# Designing a minibinder for a bacterial DUF4258 protein

How can a helical binder cover a site that mixes oily rings, charged groups and the polar edge of a β-sheet? Burying these surfaces displaces water, so polar atoms need new partners while nonpolar ones need a snug fit. Here the target is a bacterial DUF4258 domain-containing protein, and the binder has 93 residues. All structures and changes in binding come from computation, not experiment.

Target sequence: MEREEQMELYKSEEVTRLLESMNIHDEELTEVILHGEATGQKFYHPETEKYLAYKRLGQATYYVLYSVKESQYIVDSAYWHKSELS

Starting binder: PSRREEILRIQLRNVQKMYRMLKDDKDSWKLMRNREQAEEEEEELLEELAEEEEEEEEEELAELARRILEIFIKRMQEEIEELEELLAEAEAE

Co-folded model of the target and the binder:
Amino acid sequence: MEREEQMELYKSEEVTRLLESMNIHDEELTEVILHGEATGQKFYHPETEKYLAYKRLGQATYYVLYSVKESQYIVDSAYWHKSELS
Amino acid sequence: PSRREEILRIQLRNVQKMYRMLKDDKDSWKLMRNREQAEEEEEELLEELAEEEEEEEEEELAELARRILEIFIKRMQEEIEELEELLAEAEAE
Repeated sequence: MEREEQMELYKSEEVTRLLESMNIHDEELTEVILHGEATGQKFYHPETEKYLAYKRLGQATYYVLYSVKESQYIVDSAYWHKSELS
Repeated sequence: PSRREEILRIQLRNVQKMYRMLKDDKDSWKLMRNREQAEEEEEELLEELAEEEEEEEEEELAELARRILEIFIKRMQEEIEELEELLAEAEAE
């Protein structure tokens, strides 16, 4: 149950710079990760223990690659592209 | 021209990195989907995959995961091509 888990995001210096270059804020990261936790819209790689969560936010689809260690979310990367419907 | 060019290079490098991670290990990623709580955006992805009438079993979930990742990989590949074109234009000016 995902009641009130404290979400602590950890980002290295390199990841912080990357996210700034893509204009991705902690708000988007948190929303995508929590959405994946709530709905299961995430992928898991059992050998590396990494997750890839995804969510459409407005007109863009966001992807967040992260790991979980002792209730801390370690963000490895993120990316977004314009979502198109046809 | 250096700020736009630098931003484009950073974005290109990042997308290429994510592309390789997904493509190289495509068969290793597992979808954690909770069927009862799926959202509309997942349904849009399912429509893109083609119109199979039956969503099924856990083994079908693994195949679905692979097909969804293929869509993500293809979108990232298209973005890489676009960023490369924009970067080439920026460098030529």

Each candidate carries substitutions in the binder and is compared with the reference, the best design so far.

## 1. Ile10Leu/Ser28Ala

What does Ile10Leu/Ser28Ala do in helix 1? It comes out ahead in the prediction and becomes the reference. Ile10 only grazed target Leu18 and Ser21, whereas leucine settles against Leu18. Ala28 rests on target His45, as serine did. Closer nonpolar packing may help, though neither substitution is tested alone.

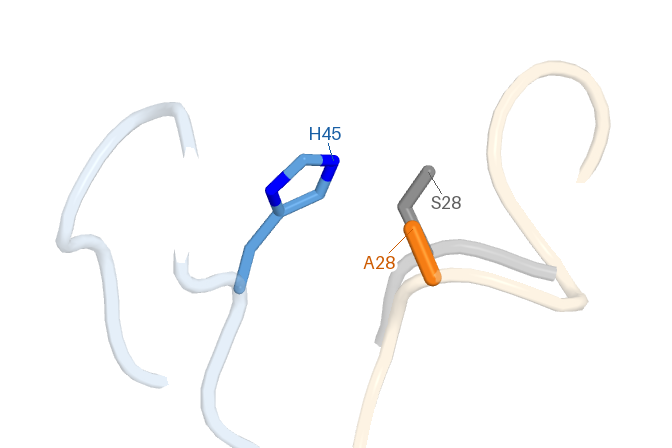
Ser28Ala beside target His45, with the old side chain gray, the new one orange and the target's residues blue. Each close-up shows one of several predicted models, with close polar atoms joined by dashes; some don't hold up in repeat predictions, and the text doesn't count them.

## 2. Asp25Glu/Glu39Met

How does Asp25Glu/Glu39Met, in helix 1 and a loop, compare? It is predicted to bind worse. The longer Glu25 still touches target His45 but loses aspartate's hydrogen bond, and Met39 gives up contact with target His35. Either loss could matter.

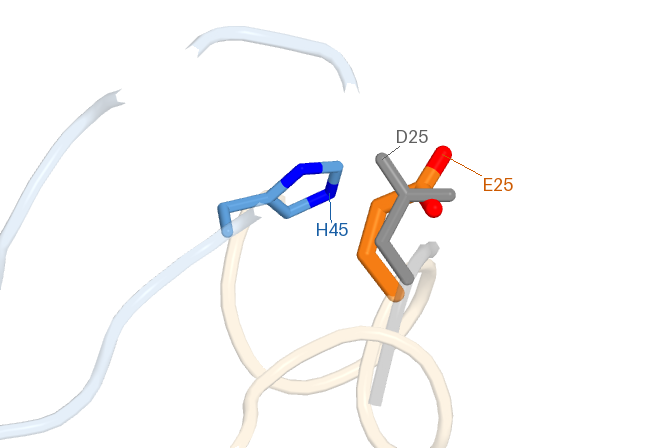
Asp25Glu with target His45.

## 3. Leu10Arg/Glu42Leu

What follows from Leu10Arg/Glu42Leu in helices 1 and 2? Predicted binding is about level, so the reference stays. Arginine's hydrocarbon stem plausibly replaces leucine against target Leu18. Position 42 loses only a faint contact with target Gln41.

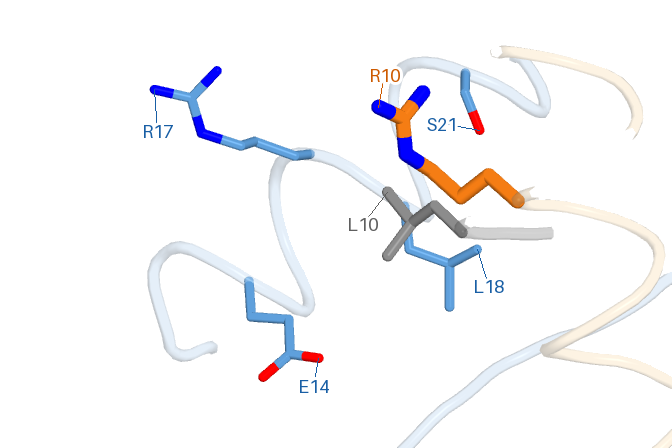
Leu10Arg among target Glu14, Arg17, Leu18 and Ser21.

## 4. Asn14His/Arg75Ala

How does Asn14His/Arg75Ala fare in helices 1 and 3? It is far superior by the score and is carried forward. His14 keeps asparagine's contact with target Leu18 and hydrogen bond to Ser77. It trades a bond to the Ala78 backbone for one to Glu14, and also packs against Ser77. Ala75, like arginine, touches target His81. A polar ring seems suited to this mixed patch, but the two substitutions cannot be credited separately.

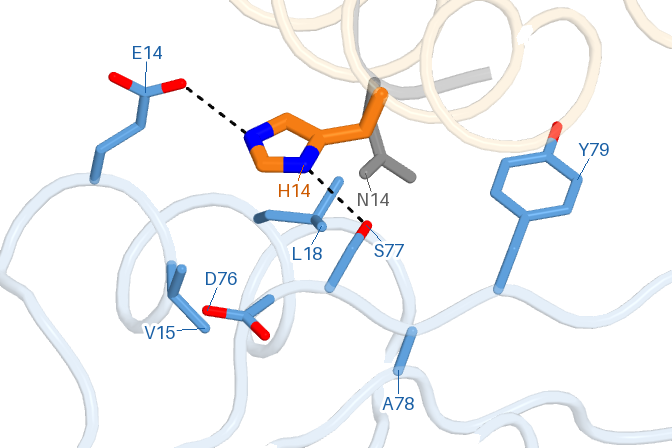
Asn14His near target Glu14, Leu18, Ser77 and Ala78.

## 5. Trp29Leu/Lys30Arg/Glu79Ser

What about Trp29Leu/Lys30Arg/Glu79Ser, in the loop after helix 1 and in helix 3? This candidate is expected to enhance affinity and becomes the reference. Leu29 keeps only target Phe43 and His45 from tryptophan's broad footprint, while binder Met21 gains His45 and Leu52, perhaps using the freed room. Arg30 preserves the backbone bond to target Tyr44. Ser79 still hydrogen-bonds to target Tyr79 but leaves His81.

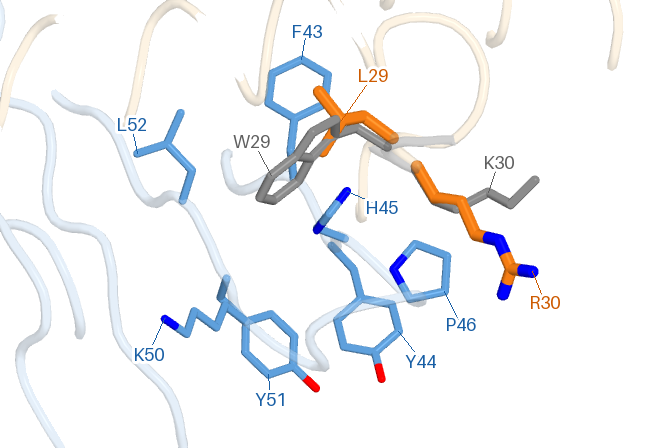
Trp29Leu/Lys30Arg beside target Phe43, Tyr44 and His45.

## 6. Met21Trp/Asp24Glu

Where does Met21Trp/Asp24Glu in helix 1 land? It comes out behind in the prediction. Trp21 retains target His45, Leu52 and Leu65 and adds Phe43, Lys50 and Tyr51, but binder Leu29 loses Phe43, which suggests crowding. Neither acid at position 24 makes steady contact.

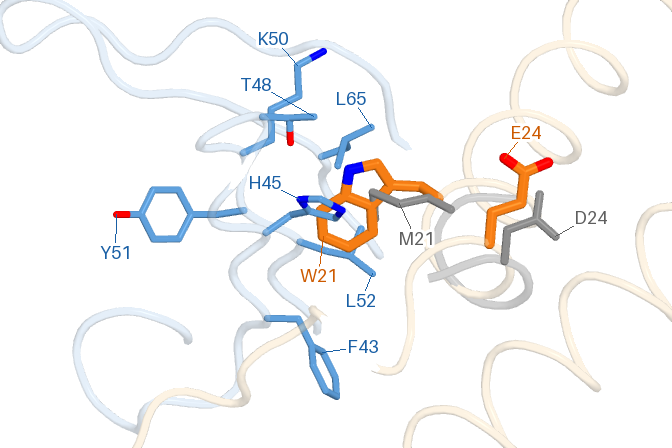
Met21Trp/Asp24Glu near target Phe43, His45, Leu52 and Leu65.

## 7. Met32Val/Glu42Asp

What happens with Met32Val/Glu42Asp, in the loop and helix 2? Predicted binding is worse. Val32 keeps the backbone bond to target Lys42 but touches Tyr51 instead of Tyr44, and binder Arg33 loses its backbone bond to target Gly40. Position 42 stays off the target, so valine's short, branched shape is the likelier cause.

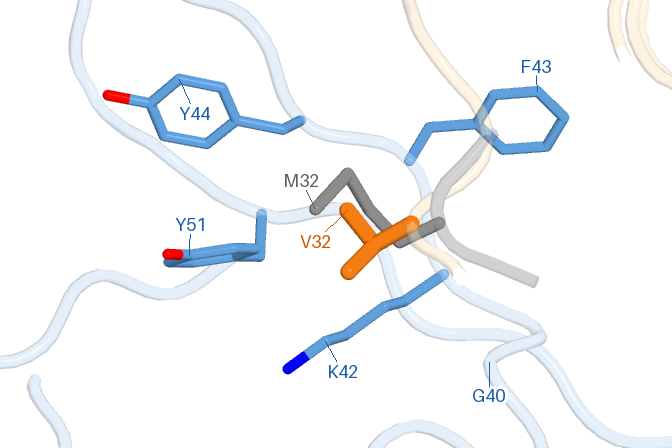
Met32Val with target Lys42, Tyr44 and Tyr51.

## 8. Met21Trp/Asn34Leu/Glu42Asp

How does Met21Trp/Asn34Leu/Glu42Asp, spanning helix 1, the loop and helix 2, perform? It is inferior by the score. Trp21 again spreads out as Leu29 loses target Phe43. Leu34 touches target Ala38, abandoning asparagine's backbone bond to Thr39, and the neighboring bond to Gly40 goes too. Asp42 has no steady partner. The loop's end may be loosening.

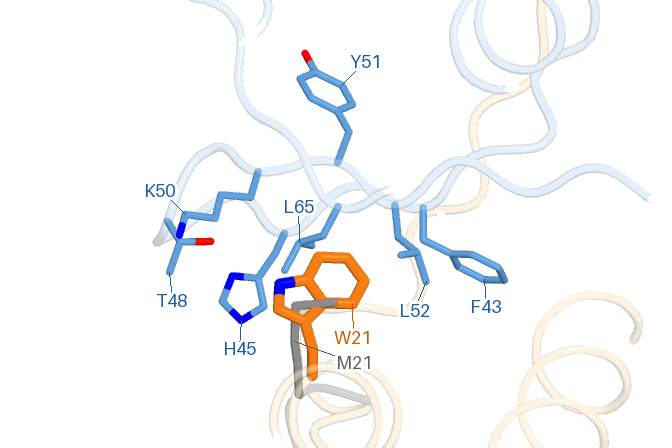
Met21Trp among target Phe43, His45, Lys50 and Leu52.

## 9. Leu10Val/Asn34Asp/Leu83Lys

What comes of Leu10Val/Asn34Asp/Leu83Lys, in helix 1, the loop and helix 3? It is predicted to bind far worse. The shorter Val10 keeps target Leu18 but loses Glu14 and Arg17. Asp34 touches target Thr39 without the backbone bond, and Lys83 brings a charged side chain against target Tyr79, which leucine only brushed. Each could contribute.

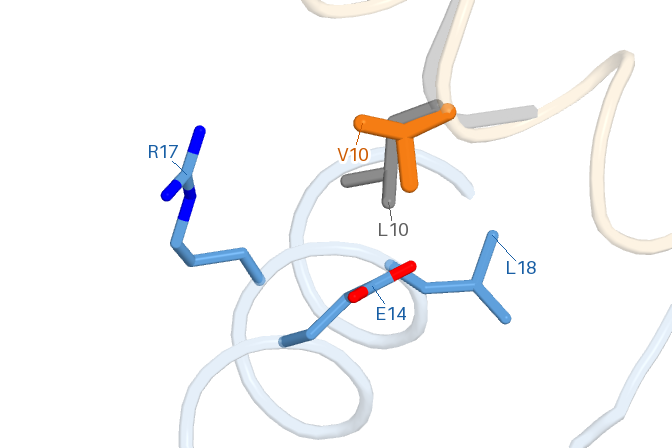
Leu10Val beside target Glu14, Arg17 and Leu18.

## 10. Met21Trp/Glu42Asp/Glu78Arg

What if each helix changes, through Met21Trp/Glu42Asp/Glu78Arg? This is expected to reduce affinity. Positions 42 and 78 make no steady target contact before or after. Trp21's wider footprint again accompanies Leu29's departure from target Phe43, making tryptophan a suspect.

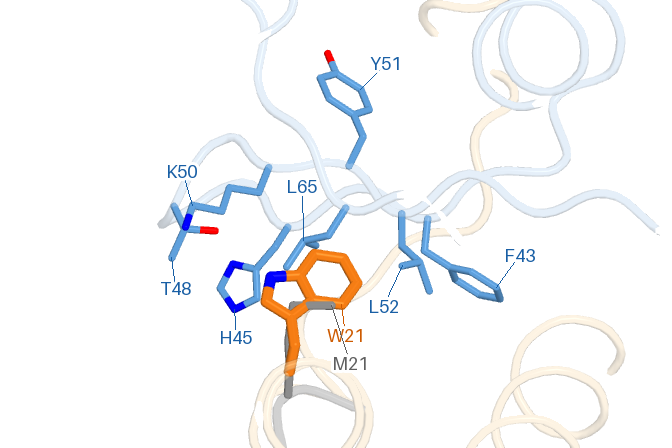
Met21Trp with target Phe43, His45, Tyr51 and Leu65.

## 11. Glu40Asp/Glu43Pro/Leu49Thr

How does helix 2 respond to Glu40Asp/Glu43Pro/Leu49Thr? The prediction is essentially unchanged, and the reference stands. None of these positions engages the target in either design, which may explain why even helix-breaking proline is tolerated. Binder Arg33 loses its bond to target Gly40, so that bond appears dispensable.

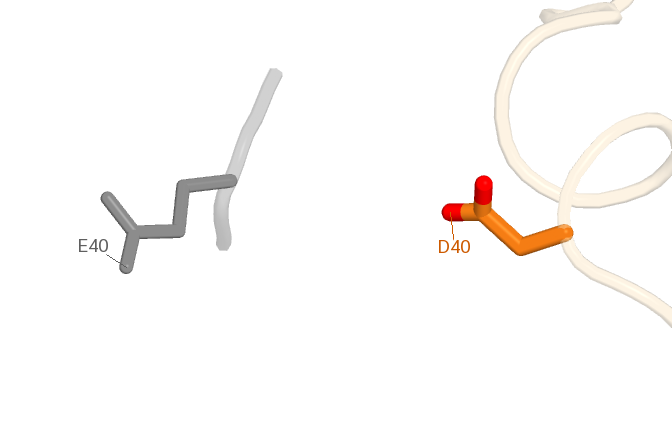
Glu40Asp, with the old binder laid onto the new pose and no target residue close enough to draw.

## 12. Met18Ser/Ile68Thr/Leu83Gln

What does Met18Ser/Ile68Thr/Leu83Gln bring to helices 1 and 3? It falls far behind in the prediction, and no reliable bound arrangement emerges. In the reference, Met18 lies against target Tyr79, Ile68 against Phe43, and Leu83 just reaches Tyr79. Making all three polar probably removes cover from those rings, though the new contacts are unknown.

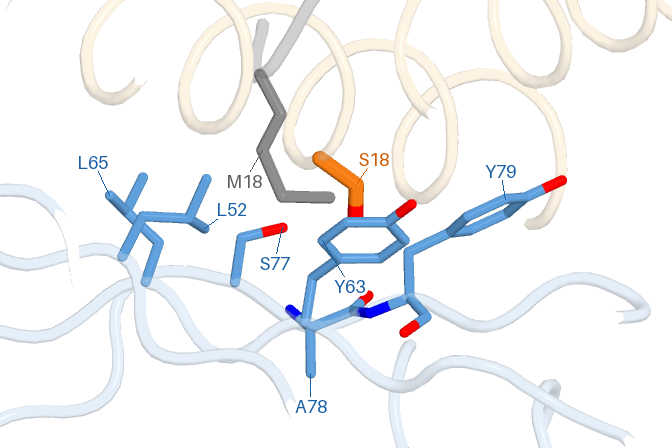
Met18Ser near target Tyr63, Leu65 and Tyr79, with the variant laid onto the earlier design's pose.

## 13. Arg13Ser/Met32Lys

How does Arg13Ser/Met32Lys, in helix 1 and the loop, turn out? It is far inferior by the score. Arg13 formed a salt bridge with target Glu14, despite lying near Arg17; serine holds neither. Lys32 loses target Tyr44 and the backbone bond to Lys42, and sets a positive charge beside that lysine. Lost attraction and added repulsion plausibly combine.

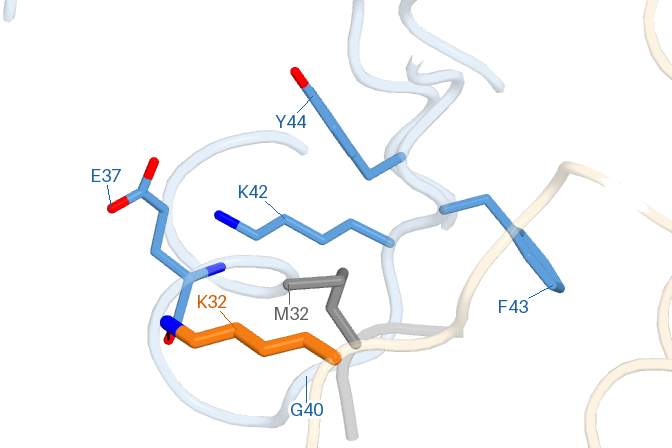
Met32Lys beside target Lys42 and Tyr44.

## 14. Met21Trp/Arg33Glu

What is the effect of Met21Trp/Arg33Glu in helix 1 and the loop? It is predicted to bind worse. Trp21 makes its broader contacts, while Glu33 merely skims target Thr39 and Gly40, without arginine's backbone bond. Leu29 keeps target Phe43 this time, so the contacts offer no clear explanation.

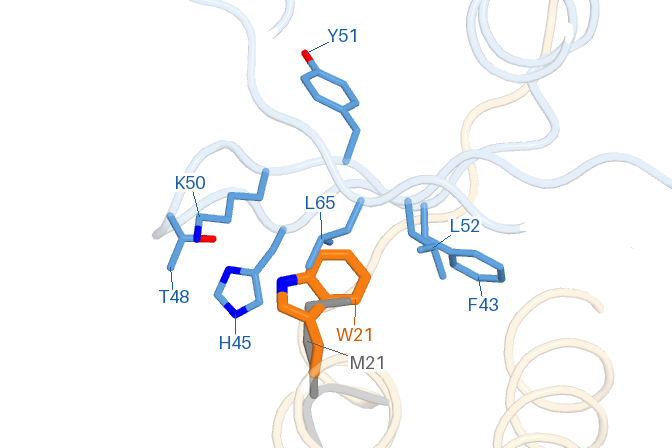
Met21Trp near target His45, Lys50, Tyr51 and Leu52.

## 15. Arg13Ile/His14Met

What does Arg13Ile/His14Met do to helix 1? It is expected to reduce affinity sharply. Ile13 cannot form the salt bridge to target Glu14. Met14 gives up hydrogen bonds to Glu14 and Ser77, turning toward target Leu18, Leu19 and Met22, while binder Gln11 loses its bond to target Ser21. Oily contacts seem a poor exchange for this polar network.

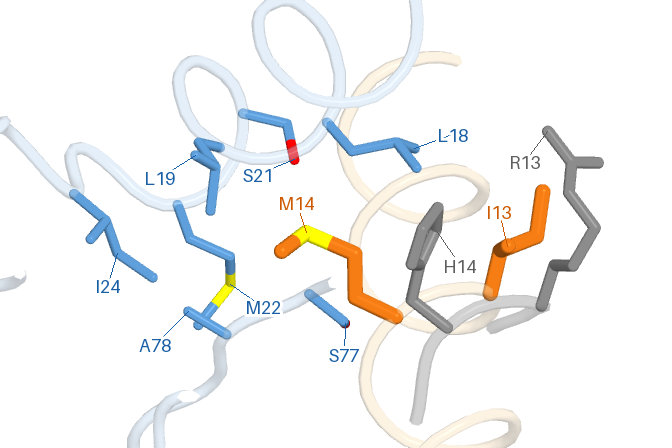
Arg13Ile/His14Met near target Leu18, Leu19, Met22 and Ser77.

## 16. Met21Trp/Gln37Ala

Where does Met21Trp/Gln37Ala, in helix 1 and the loop, stand? It roughly ties in the prediction and is not kept. Ala37 drops a faint contact with target Ala38. Trp21 again reaches target Phe43, Lys50 and Tyr51, with Leu29 still on Phe43. Tryptophan can apparently be accommodated, but its extra contacts have brought no predicted gain.

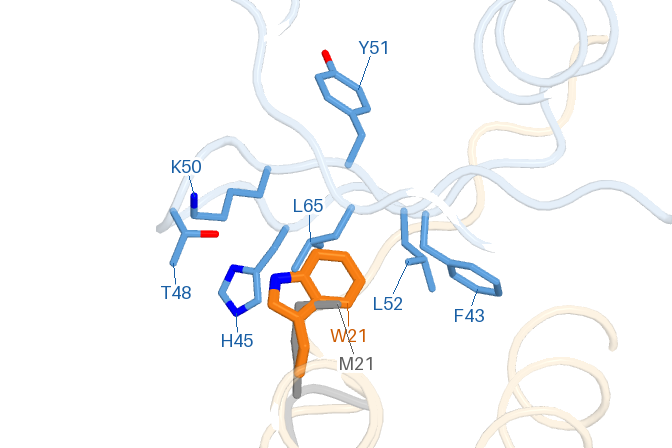
Met21Trp among target Phe43, His45, Lys50 and Tyr51.

## 17. Asp25Asn/Arg30Glu/Met76Phe

How does Asp25Asn/Arg30Glu/Met76Phe fare across helix 1, the loop and helix 3? It comes out behind in the prediction. The binder shifts: Asn25 leaves target His45 for Phe43 and the Tyr44 backbone, while Glu30 loses its backbone bond to Tyr44. Phe76 adds target Tyr79 to Tyr63, but binder Leu29 and Leu31 both leave Phe43. The displaced loop probably outweighs the added packing.

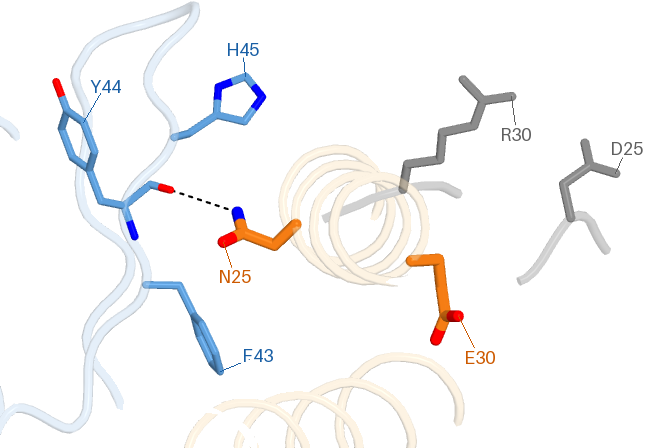
Asp25Asn/Arg30Glu near target Phe43, Tyr44 and His45, with the old binder laid onto the new pose.

## 18. Met32Phe/Ile68Val

What results from Met32Phe/Ile68Val in the loop and helix 3? It is inferior by the score. Phe32 keeps the backbone bond to target Lys42 but packs on Gly40 instead of Tyr44. The smaller Val68 still touches target Phe43. Valine, lysine and phenylalanine at position 32 all lose Tyr44, suggesting that methionine's flexible reach matters.

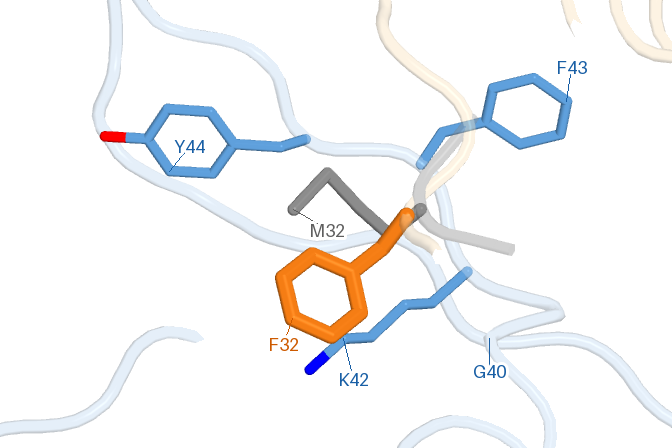
Met32Phe beside target Gly40, Lys42 and Tyr44.

## What this target wants

Candidate 5 is the best overall and is predicted to bind far better than the start, with a confidently modelled interface. It carries Ile10Leu/Asn14His/Ser28Ala/Trp29Leu/Lys30Arg/Arg75Ala/Glu79Ser.

Final binder: PSRREEILRLQLRHVQKMYRMLKDDKDALRLMRNREQAEEEEEELLEELAEEEEEEEEEELAELARRILEIFIKAMQESIEELEELLAEAEAE

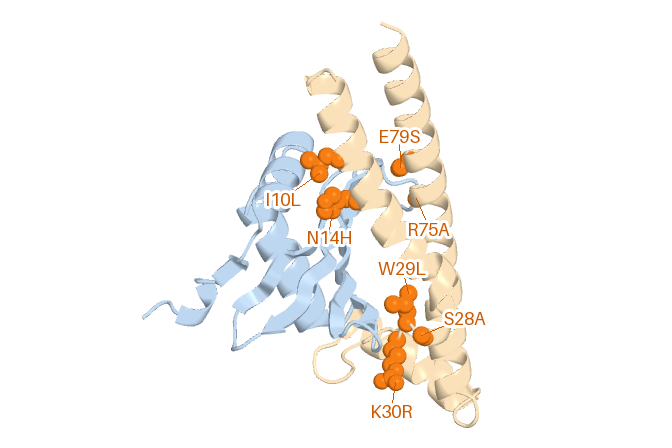
The final complex, with the target pale blue, the binder pale orange and side chains that differ from the start as orange spheres.

Because substitutions came in groups, each position's role is an inference. The predictions favor nonpolar cover for the target's sheet: binder Val15 and Met18 on Tyr79, Met21 and Leu22 on Leu52, Leu29, Leu31, Ile68 and Leu69 on Phe43, and Phe72 and Met76 on Tyr63. They also favor a loop whose backbone pairs with target Tyr44, Lys42 and Thr39 through Arg30, Met32 and Asn34.

Around this core, the favored binder has a long side chain at position 10, Arg13 and His14 facing target Glu14, and Asp25 bonding to target His45. Small residues suffice at 28, 75 and 79, and the helix 2 positions tested appear tolerant.

The predictions argue against small polar residues over the target's rings, oily replacements at 13 and 14, and positive charge at 32. Extra bulk at 21 offers no predicted benefit, even though it touches more of the target.